Mutating a nanobody against a bacterial DNA polymerase beta domain protein region

The target, a bacterial DNA polymerase beta domain protein region, has the sequence: MRRDEVLAILTAHQDEIRAFGVRSLSLFGSVARDEAGPESDIDLLVEFDRPTGLFGLIRLKNFLSELLGRPVDLVTPDGLSDHVRDDALREAIRAA

The starting nanobody, numbered sequentially along its chain, is: EVQLVESGGGLVQAGGSLRLSCVASGITLSTGRSAWYRQPPGNERDWVATIVRTTPVYADSVKGRFTVSRDNAKNTLYLQMNSLEPEDTATYYCWDYKNKIWGQGTLVTVSS

In silico complex, binder last:
């Protein structure tokens, strides 16, 4: 998927996304760099405004995968190594 | 057999309007995501508009001028193009995400 398409879809559905307790949702990885092929997974970085367990994360991941029509890799900043986190934050594009 | 067939392209003056249609057969458009892409002469295909369930989204370059819609009874995706500019000249394609198929394309030429 193209970067601008992903961002447009996420922005248009931001109220539904925020209902999951999302403080911010950002695009990173190959789609954020506009280098993704048609089969690429979509990398999203999420921060929550409340404690969220594994099932909450899975529910959000499934919702986003359905919304975007592609598999979503949903991660939190704490789930990344320091180097990967720095790279992701440098390239991240706020979507919601 | 699964097919997407675009129509409605042609030659139009800048500032004019066209309505493109994409008729699906062998699949049901209402259960998925459907999009319009375009390929300008000598360039890659680029995203134009997508409808997700009932929510349309647009590329910045067409926002406010183009409207995507779907008629589920006719199994048809539409693109209403207004205020056309020469930069809109391209072959326009319908894309179905579920079956990963393109239509044949319909050529739109916008003259100044």
């Amino acid at each position: 998927m193209r970067r601008d398409e992903v961002l447009a879809i996420l922005t248009a559905h931001q109220d539904e996304i925020r209902a999951f307790g999302v403080r911010s949702l950002s695009l990173f990885g190959s789609v954020a760099r506009d280098e993704a092929g048609p089969e690429s997974d979509i990398d999203l970085l999420v921060e929550f405004d409340r404690p969220t367990g594994l099932f909450g994360l899975i529910r959000l991941k499934n919702f986003l995968s359905e919304l975007l029509g592609r598999p979503v890799d949903l991660v939190t900043p704490d789930g990344l190594s320091d180097h990967v986190r720095d790279d992701a934050l440098r390239e991240a594009i706020r979507a919601a | 057999e699964v097919q997407l067939v675009e129509s409605g392209g042609g030659l139009v003056q800048a500032g004019g309007s066209l309505r493109l249609s994409c008729v699906a057969s062998g699949i049901t458009l209402s259960t998925g995501r459907s999009a319009w892409y375009r390929q300008p002469p000598g360039n890659e295909r680029d995203w134009v508009a997508t409808i997700v369930r009932t929510t349309p989204v647009y590329a910045d370059s067409v926002k406010g001028r183009f409207t995507v819609s779907r008629d589920n009874a006719k199994n048809t995706l539409y693109l209403q193009m207004n205020s056309l500019e020469p930069e809109d000249t391209a072959t326009y394609y319908c894309w179905d995400y579920k079956n990963k198929i393109w239509g044949q394309g319909t050529l739109v030429t916008v003259s100044s």

All structures here are predicted, and all binding outcomes are computed from them rather than measured.

Step 1 applies Thr55→Gly + Tyr97→Phe to the starting design, the first running best, and predicted affinity decreases sharply. Originally, Thr55 in CDR2 rests against the target's His13, and Tyr97 in CDR3 hydrogen bonds to the target's Glu5. Glycine removes the first side chain and phenylalanine lacks the second's hydroxyl. The model cannot place the variant reliably, and either loss could be responsible.

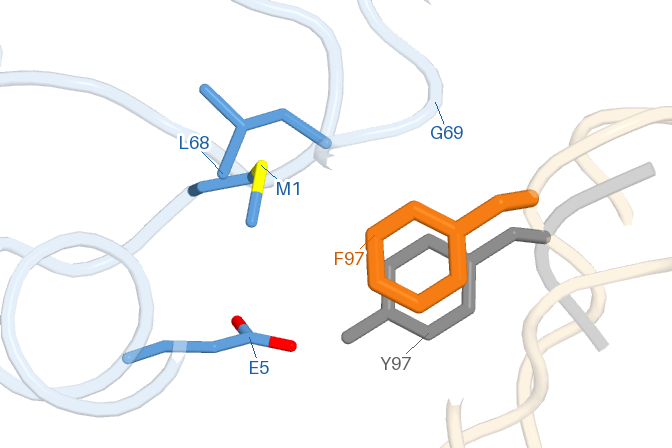
Tyr97→Phe near target Met1, Glu5, Leu68 and Gly69, with the old side chain gray, the new one orange and target residues blue. Each close-up shows one of several predicted models, with close polar atoms joined by dashes; the text follows the consensus of the predictions, so the two can differ.

Step 2, Val52→Arg + Thr55→Gln, scores below the running best. Val52 in CDR2 lies against target Ile9 and His13, whereas arginine forms a salt bridge with target Glu66. Gln55 makes no lasting contact. The new charge pair apparently does not repay the lost packing.

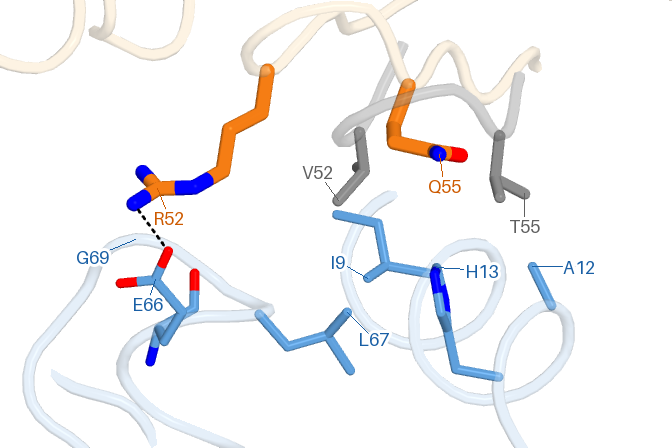
Val52→Arg + Thr55→Gln with target Ile9, His13, Glu66 and Leu67.

With Ala35→Phe + Val52→Tyr in step 3, the nanobody is far less likely to bind, by the model. Ala35 in CDR1 only grazes target Glu5, while Val52 already meets target Ile9 and His13. No dependable complex emerges, perhaps because there is too little room for one or both aromatic rings.

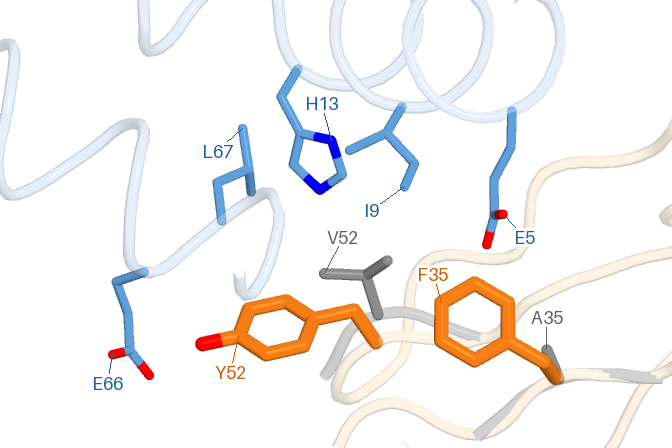
Ala35→Phe + Val52→Tyr, overlaid on the earlier pose, with target Glu5, Ile9 and His13.

Step 4 makes Thr55→Gln + Lys100→Gly, and predicted affinity is about the same. This time Gln55 lies against target Ala12 and His13, which casts more suspicion on Arg52 in step 2. In CDR3, glycine gives up Lys100's salt bridge to target Glu39 but also removes a positive charge near target Arg70, so the two effects may cancel.

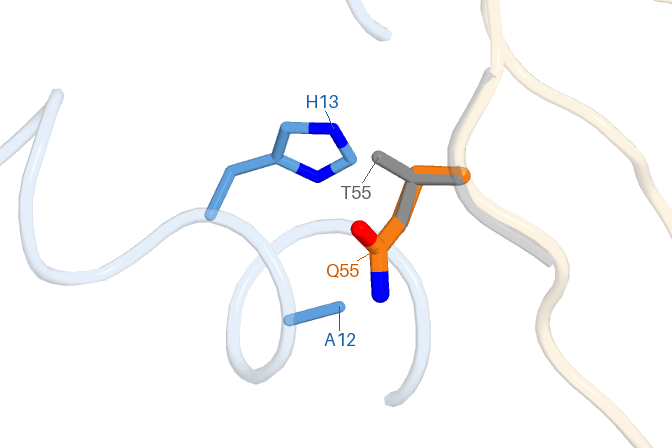
Thr55→Gln beside target Ala12 and His13.

In step 5, Arg33→Tyr + Arg53→Lys, predicted binding is much weaker. Arg33 in CDR1 contacts target Met1 and Leu68 and hydrogen bonds to the backbone of target Leu67 and Leu68. Arg53 in CDR2 pairs with target Glu16. Lysine preserves that positive charge, making the rigid tyrosine the likelier problem, although the pose is too uncertain to show it.

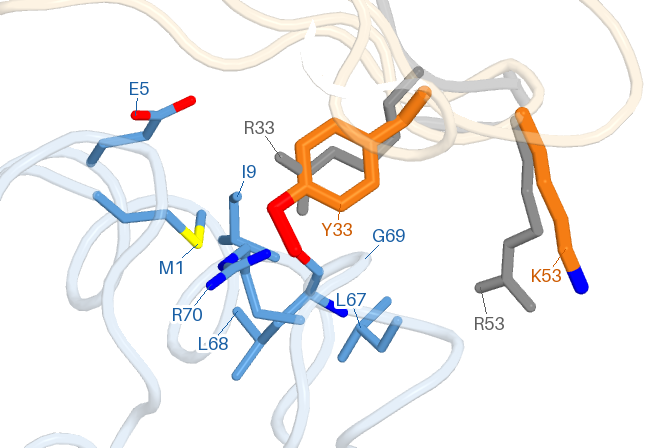
Arg33→Tyr + Arg53→Lys, with target residues including Met1, Leu67 and Leu68.

Val52→Phe + Lys100→Phe, step 6, scores far below the running best and yields no reliable pose. One ring replaces the compact valine against target Ile9 and His13, and the other replaces the lysine paired with target Glu39. Since removing that lysine is tolerated in step 4, added bulk is a more plausible cause than lost charge.

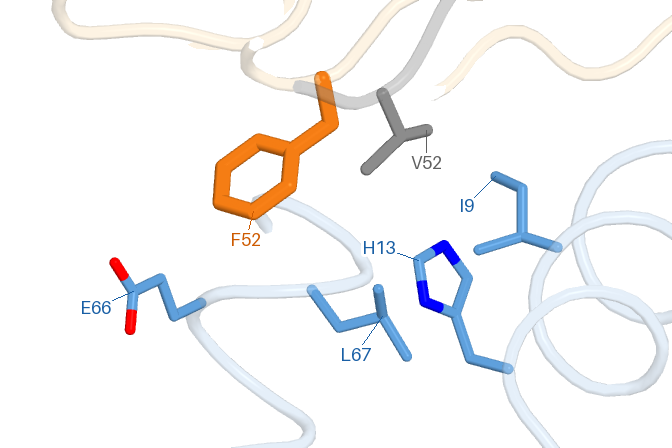
Val52→Phe among target Ile9, His13, Glu66 and Leu67.

Step 7 introduces Ala35→Glu + Lys100→Phe, and predicted affinity is far lower. Again the model finds no convincing complex. Glu35 would bring a negative charge toward target Glu5, and Phe100 would set a nonpolar ring near the charged target residues Glu39 and Arg70. Either could be unfavorable.

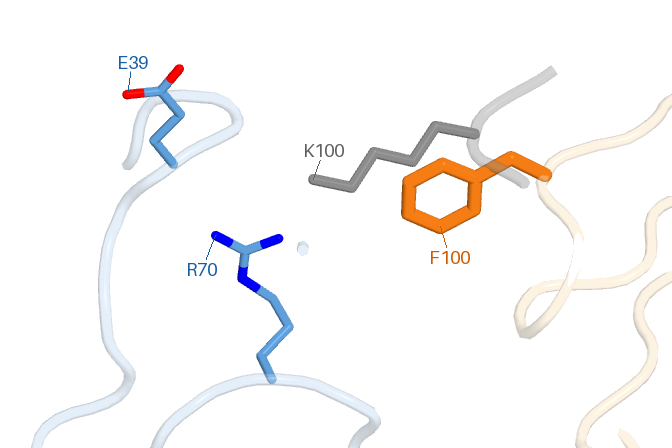
Lys100→Phe near target Glu39 and Arg70.

Step 8, Ala59→Val + Tyr97→Phe, leaves predicted affinity essentially unchanged. Ala59 in CDR2 only brushes target Asp4, and valine makes no persistent contact. Phe97 loses the hydrogen bond to target Glu5 and scarcely reaches it. That bond therefore seems dispensable here, which points to Gly55 as the larger problem in step 1.

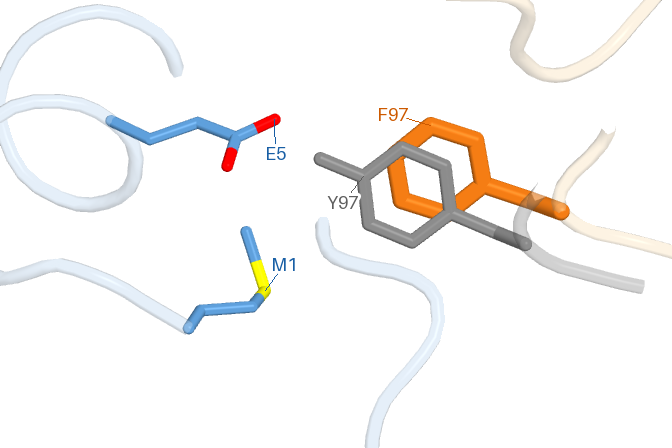
Tyr97→Phe beside target Met1 and Glu5.

For Arg33→Tyr + Val57→Leu, step 9, predicted affinity decreases steeply and the placement is unreliable. Arg33's bonds to the target backbone are given up again, and a longer side chain replaces Val57 of CDR2, which sits against target Ala8 and Ile9. Tyr33 is shared with step 5 and is the natural suspect, though leucine may also crowd that helix.

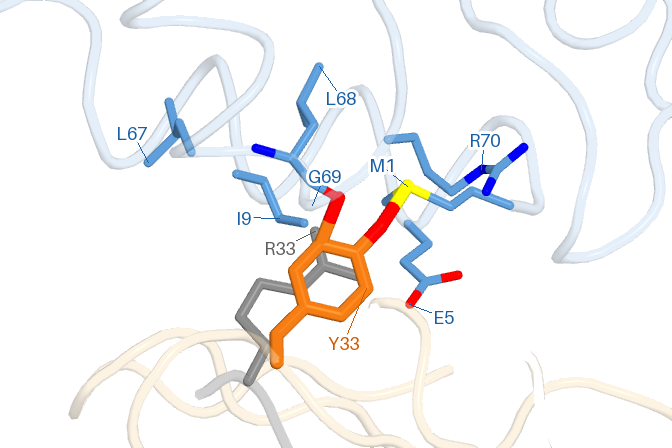
Arg33→Tyr, with target residues including Met1, Leu67 and Leu68.

Step 10 makes Thr50→Ser + Tyr97→Arg, and predicted affinity increases. In CDR2, serine keeps threonine's hydrogen bond to target Glu5. Arg97 leaves that glutamate, forms a salt bridge with target Glu66 and lies against target Gly69, while Val52 gains contact with target Leu67. The gain plausibly comes from engaging this second stretch of the target more fully. Both mutations enter the running best.

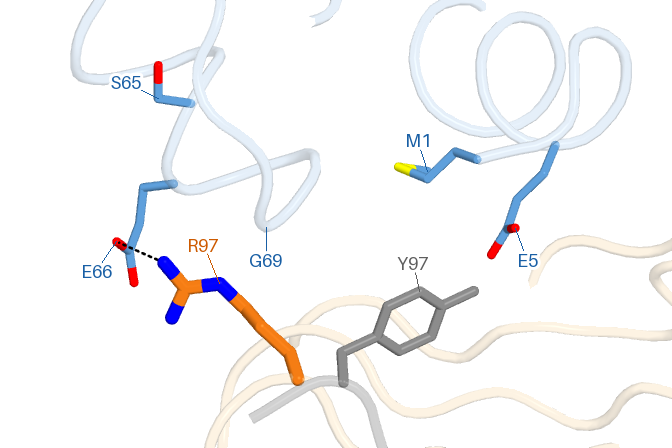
Tyr97→Arg with target Glu5, Glu66 and Gly69.

With Thr55→Lys + Arg97→Tyr in step 11, predicted binding is weaker. Lys55 still contacts target His13 and adds a hydrogen bond to the backbone of target Ala12. Tyr97 returns to target Glu5 and touches target Met1, abandoning target Glu66. Losing that salt bridge may explain the decline, but the lysine's effect cannot be separated.

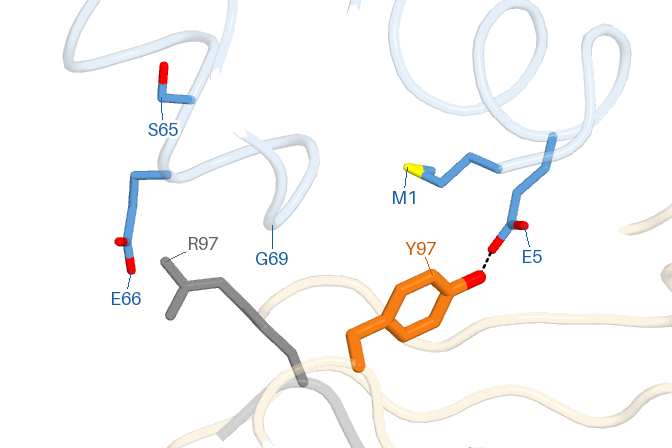
Arg97→Tyr with target Met1, Glu5, Glu66 and Gly69.

Step 12, Arg33→Thr + Arg97→Tyr, scores level with the running best. Arg33, which now contacts target Met1, pairs with target Glu5 and bonds to the target's Leu68 backbone, gives way to a threonine bonded to the target's Leu67 backbone. Tyr97 hydrogen bonds to target Glu5 and spreads over target Met1, Gly69 and Arg70. The nanobody's Trp47 gains contact with target Arg2, and its Trp95 and Trp102 with target Pro38. Broader packing seems to offset the lost salt bridges.

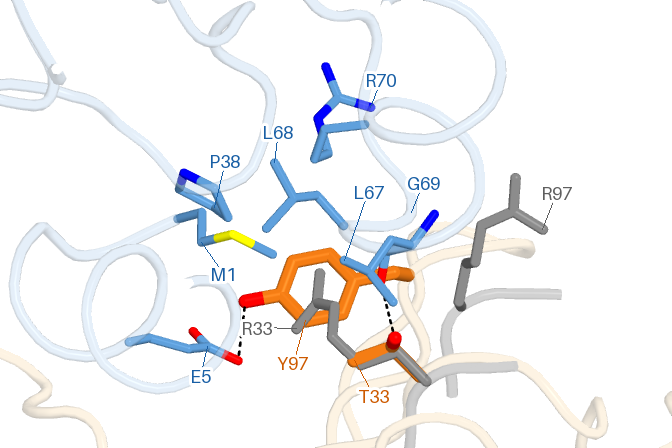
Arg33→Thr + Arg97→Tyr with target Met1, Glu5, Leu67, Gly69 and Arg70.

Ser50→Arg + Arg97→Lys, step 13, makes the nanobody much less likely to bind, by the model, and no trustworthy pose results. Ser50 bonds to target Glu5 at short range, so arginine may be too long despite its complementary charge. Lys97 stays positive but may not reproduce arginine's contacts with target Glu66 and Gly69.

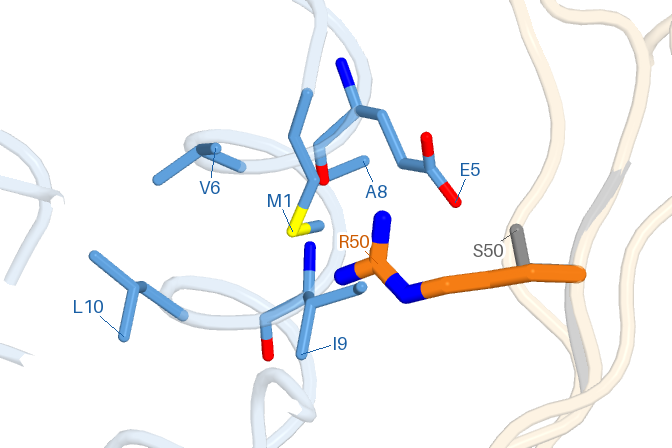
Ser50→Arg, overlaid on the earlier pose, with target Glu5, Ala8 and Ile9.

In step 14, Arg33→Pro + Arg97→Gln, predicted affinity is higher. Proline trades Arg33's polar bonds for packing against target Ile9 and Leu68, a good chemical match for its small nonpolar ring. Gln97 gives up target Glu66 and lies against target Met1, Gly69 and Arg70. Framework Trp47 loses a hydrogen bond to target Glu5 but gains contact with target Arg2, and Lys100 regains its salt bridge to target Glu39. Closer fit appears to outweigh the arginines' charges, and the pair is carried forward.

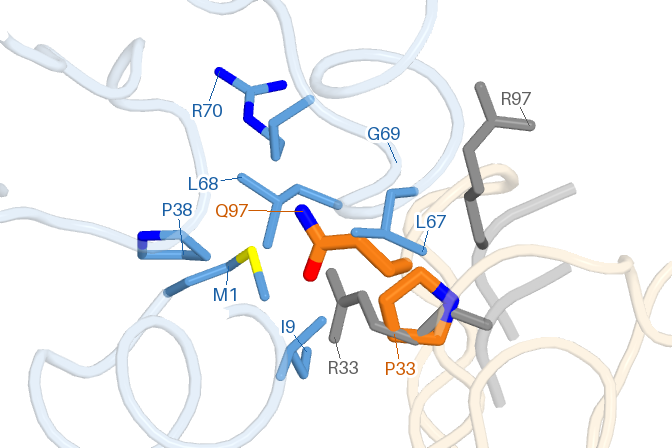
Arg33→Pro + Arg97→Gln with target Met1, Ile9, Leu68, Gly69 and Arg70.

Step 15 applies Thr31→Asn + Val52→Leu, and predicted affinity decreases greatly. Thr31 in CDR1 hydrogen bonds to target Glu66, and Val52 nestles among target Ile9, His13 and Leu67. The variant cannot be placed with confidence. Its result fits the earlier ones at position 52, where even one extra carbon may be too much, though Asn31 could contribute.

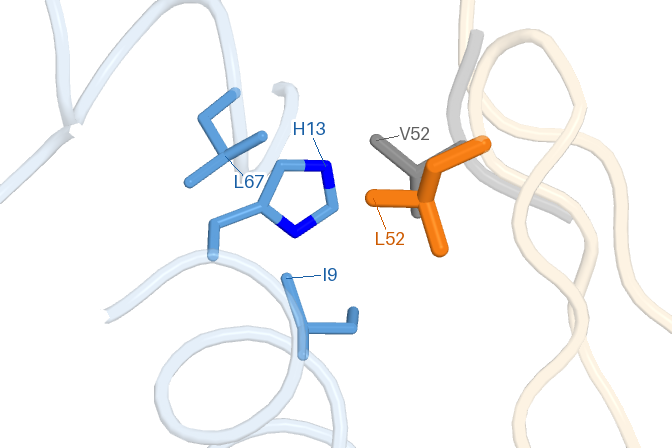
Val52→Leu among target Ile9, His13 and Leu67.

With Ser50→Thr + Trp95→Arg in step 16, predicted binding is stronger. Trp95 in CDR3 hardly reaches target Pro38, whereas arginine hydrogen bonds to that residue's backbone and forms a salt bridge with target Glu39. The restored Thr50 keeps the bond to target Glu5 and adds packing against it, as does framework Tyr37. Gln97 leaves target Gly69 and Arg70 to bond with Glu5 too, and Lys100 settles against Arg70. Both the loop contacts and the closer fit around Glu5 may help. This becomes the running best.

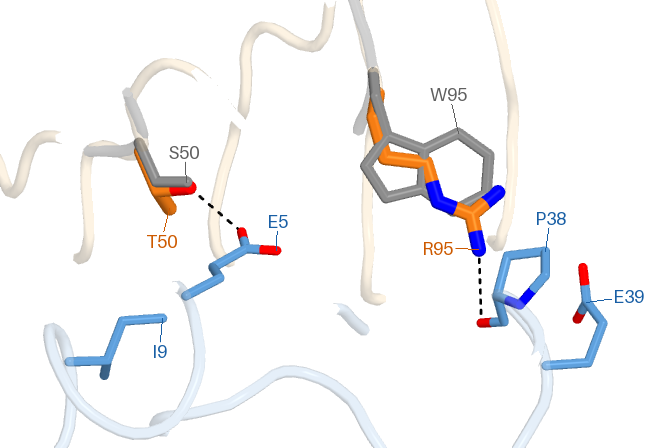
Ser50→Thr + Trp95→Arg with target Glu5, Pro38 and Glu39.

Step 17, Thr31→Gln + Thr55→Glu, makes no appreciable difference to predicted affinity. Thr31 by now only skims target Glu66, so little is lost when glutamine makes no stable contact. Glu55 rests on target His13 as threonine does, suggesting that this contact needs no particular charge.

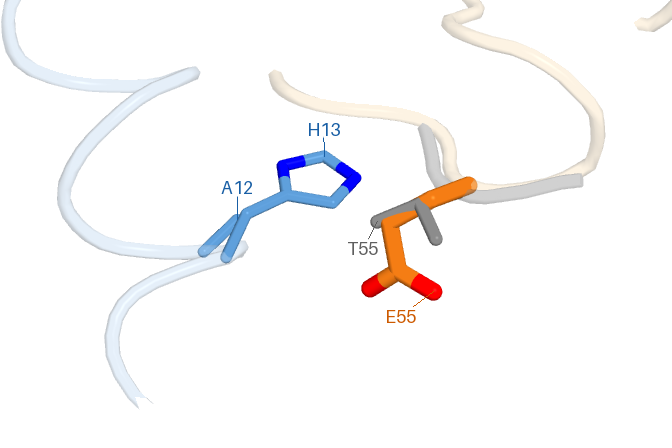
Thr55→Glu beside target Ala12 and His13.

For Arg53→Pro + Lys100→Gly, step 18, predicted affinity is lower. The salt bridges to target Glu16 and Glu39 both disappear, along with Lys100's packing on target Glu39 and Arg70, and neither replacement holds a contact. Step 4 tolerates Gly100, which implicates Pro53, although the lysine may matter more in this later design.

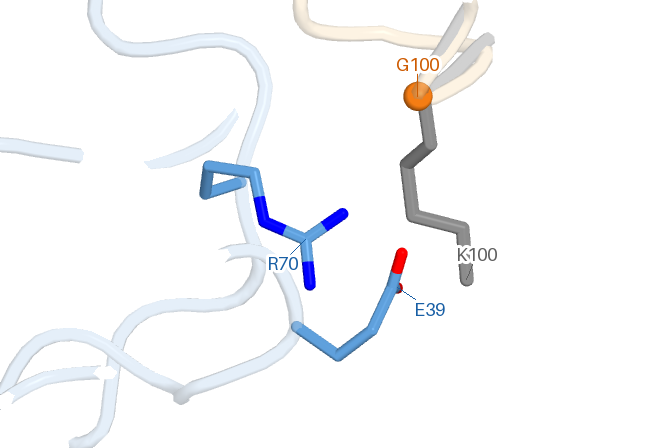
Lys100→Gly near target Glu39 and Arg70.

Step 19, Thr50→Val + Thr55→Arg, scores far below the running best. Valine has threonine's shape but no hydroxyl, and it contacts target Ile9 instead of bonding to target Glu5. Framework Tyr37 loses its packing on that glutamate, and the nanobody's Arg45 and Trp47 lose contacts with target Arg2. Arg55 retains target His13 and adds packing and a backbone bond at target Ala12, while Gln97 regains target Gly69. The missing hydroxyl is the likelier cause, although Arg55 is not tested alone.

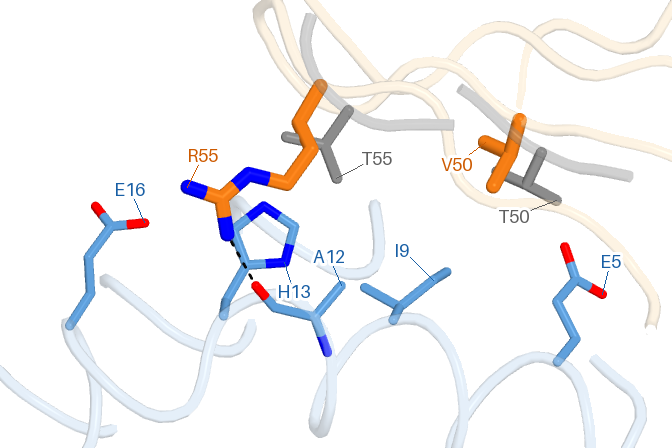
Thr50→Val + Thr55→Arg with target Glu5, Ile9, Ala12 and His13.

The best design overall is that of step 16, which carries Arg33→Pro + Trp95→Arg + Tyr97→Gln relative to the start. Its interface is modelled with confidence, and its predicted affinity is far higher than the starting design's.

Its sequence is: EVQLVESGGGLVQAGGSLRLSCVASGITLSTGPSAWYRQPPGNERDWVATIVRTTPVYADSVKGRFTVSRDNAKNTLYLQMNSLEPEDTATYYCRDQKNKIWGQGTLVTVSS

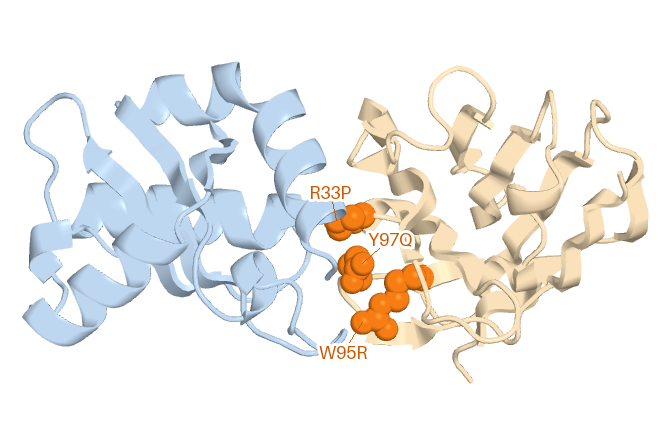
The whole final complex, with the target pale blue, the nanobody pale orange and side chains that differ from the start as orange spheres.

Because every step combines two mutations, the preferences at single positions remain inferences. The predictions favor a binder that surrounds target Glu5 with hydrogen bond donors: Tyr37, Gln97 and especially a small hydroxyl side chain at position 50. The framework supports this center, with Trp47 lying along target Arg2, Asp4, Glu5 and Ala8, and Glu44 and Asp46 pairing with target Arg2.

Against the nonpolar patch of target Ala8, Ile9, Leu67 and Leu68, the predictions favor compact side chains: Pro33, Val52 and Val57. Around it they favor positive residues that reach target glutamates, with Arg53 for Glu16 and Arg95, joined by the more dispensable Lys100, for Glu39. Position 55 accepts threonine, glutamine or glutamate against target His13.

The predictions argue against larger residues at 35 or 52, tyrosine at 33, phenylalanine at 100, glycine at 55, proline at 53, and valine or arginine at 50. They also suggest that a new salt bridge is worth having only when the neighboring packing survives.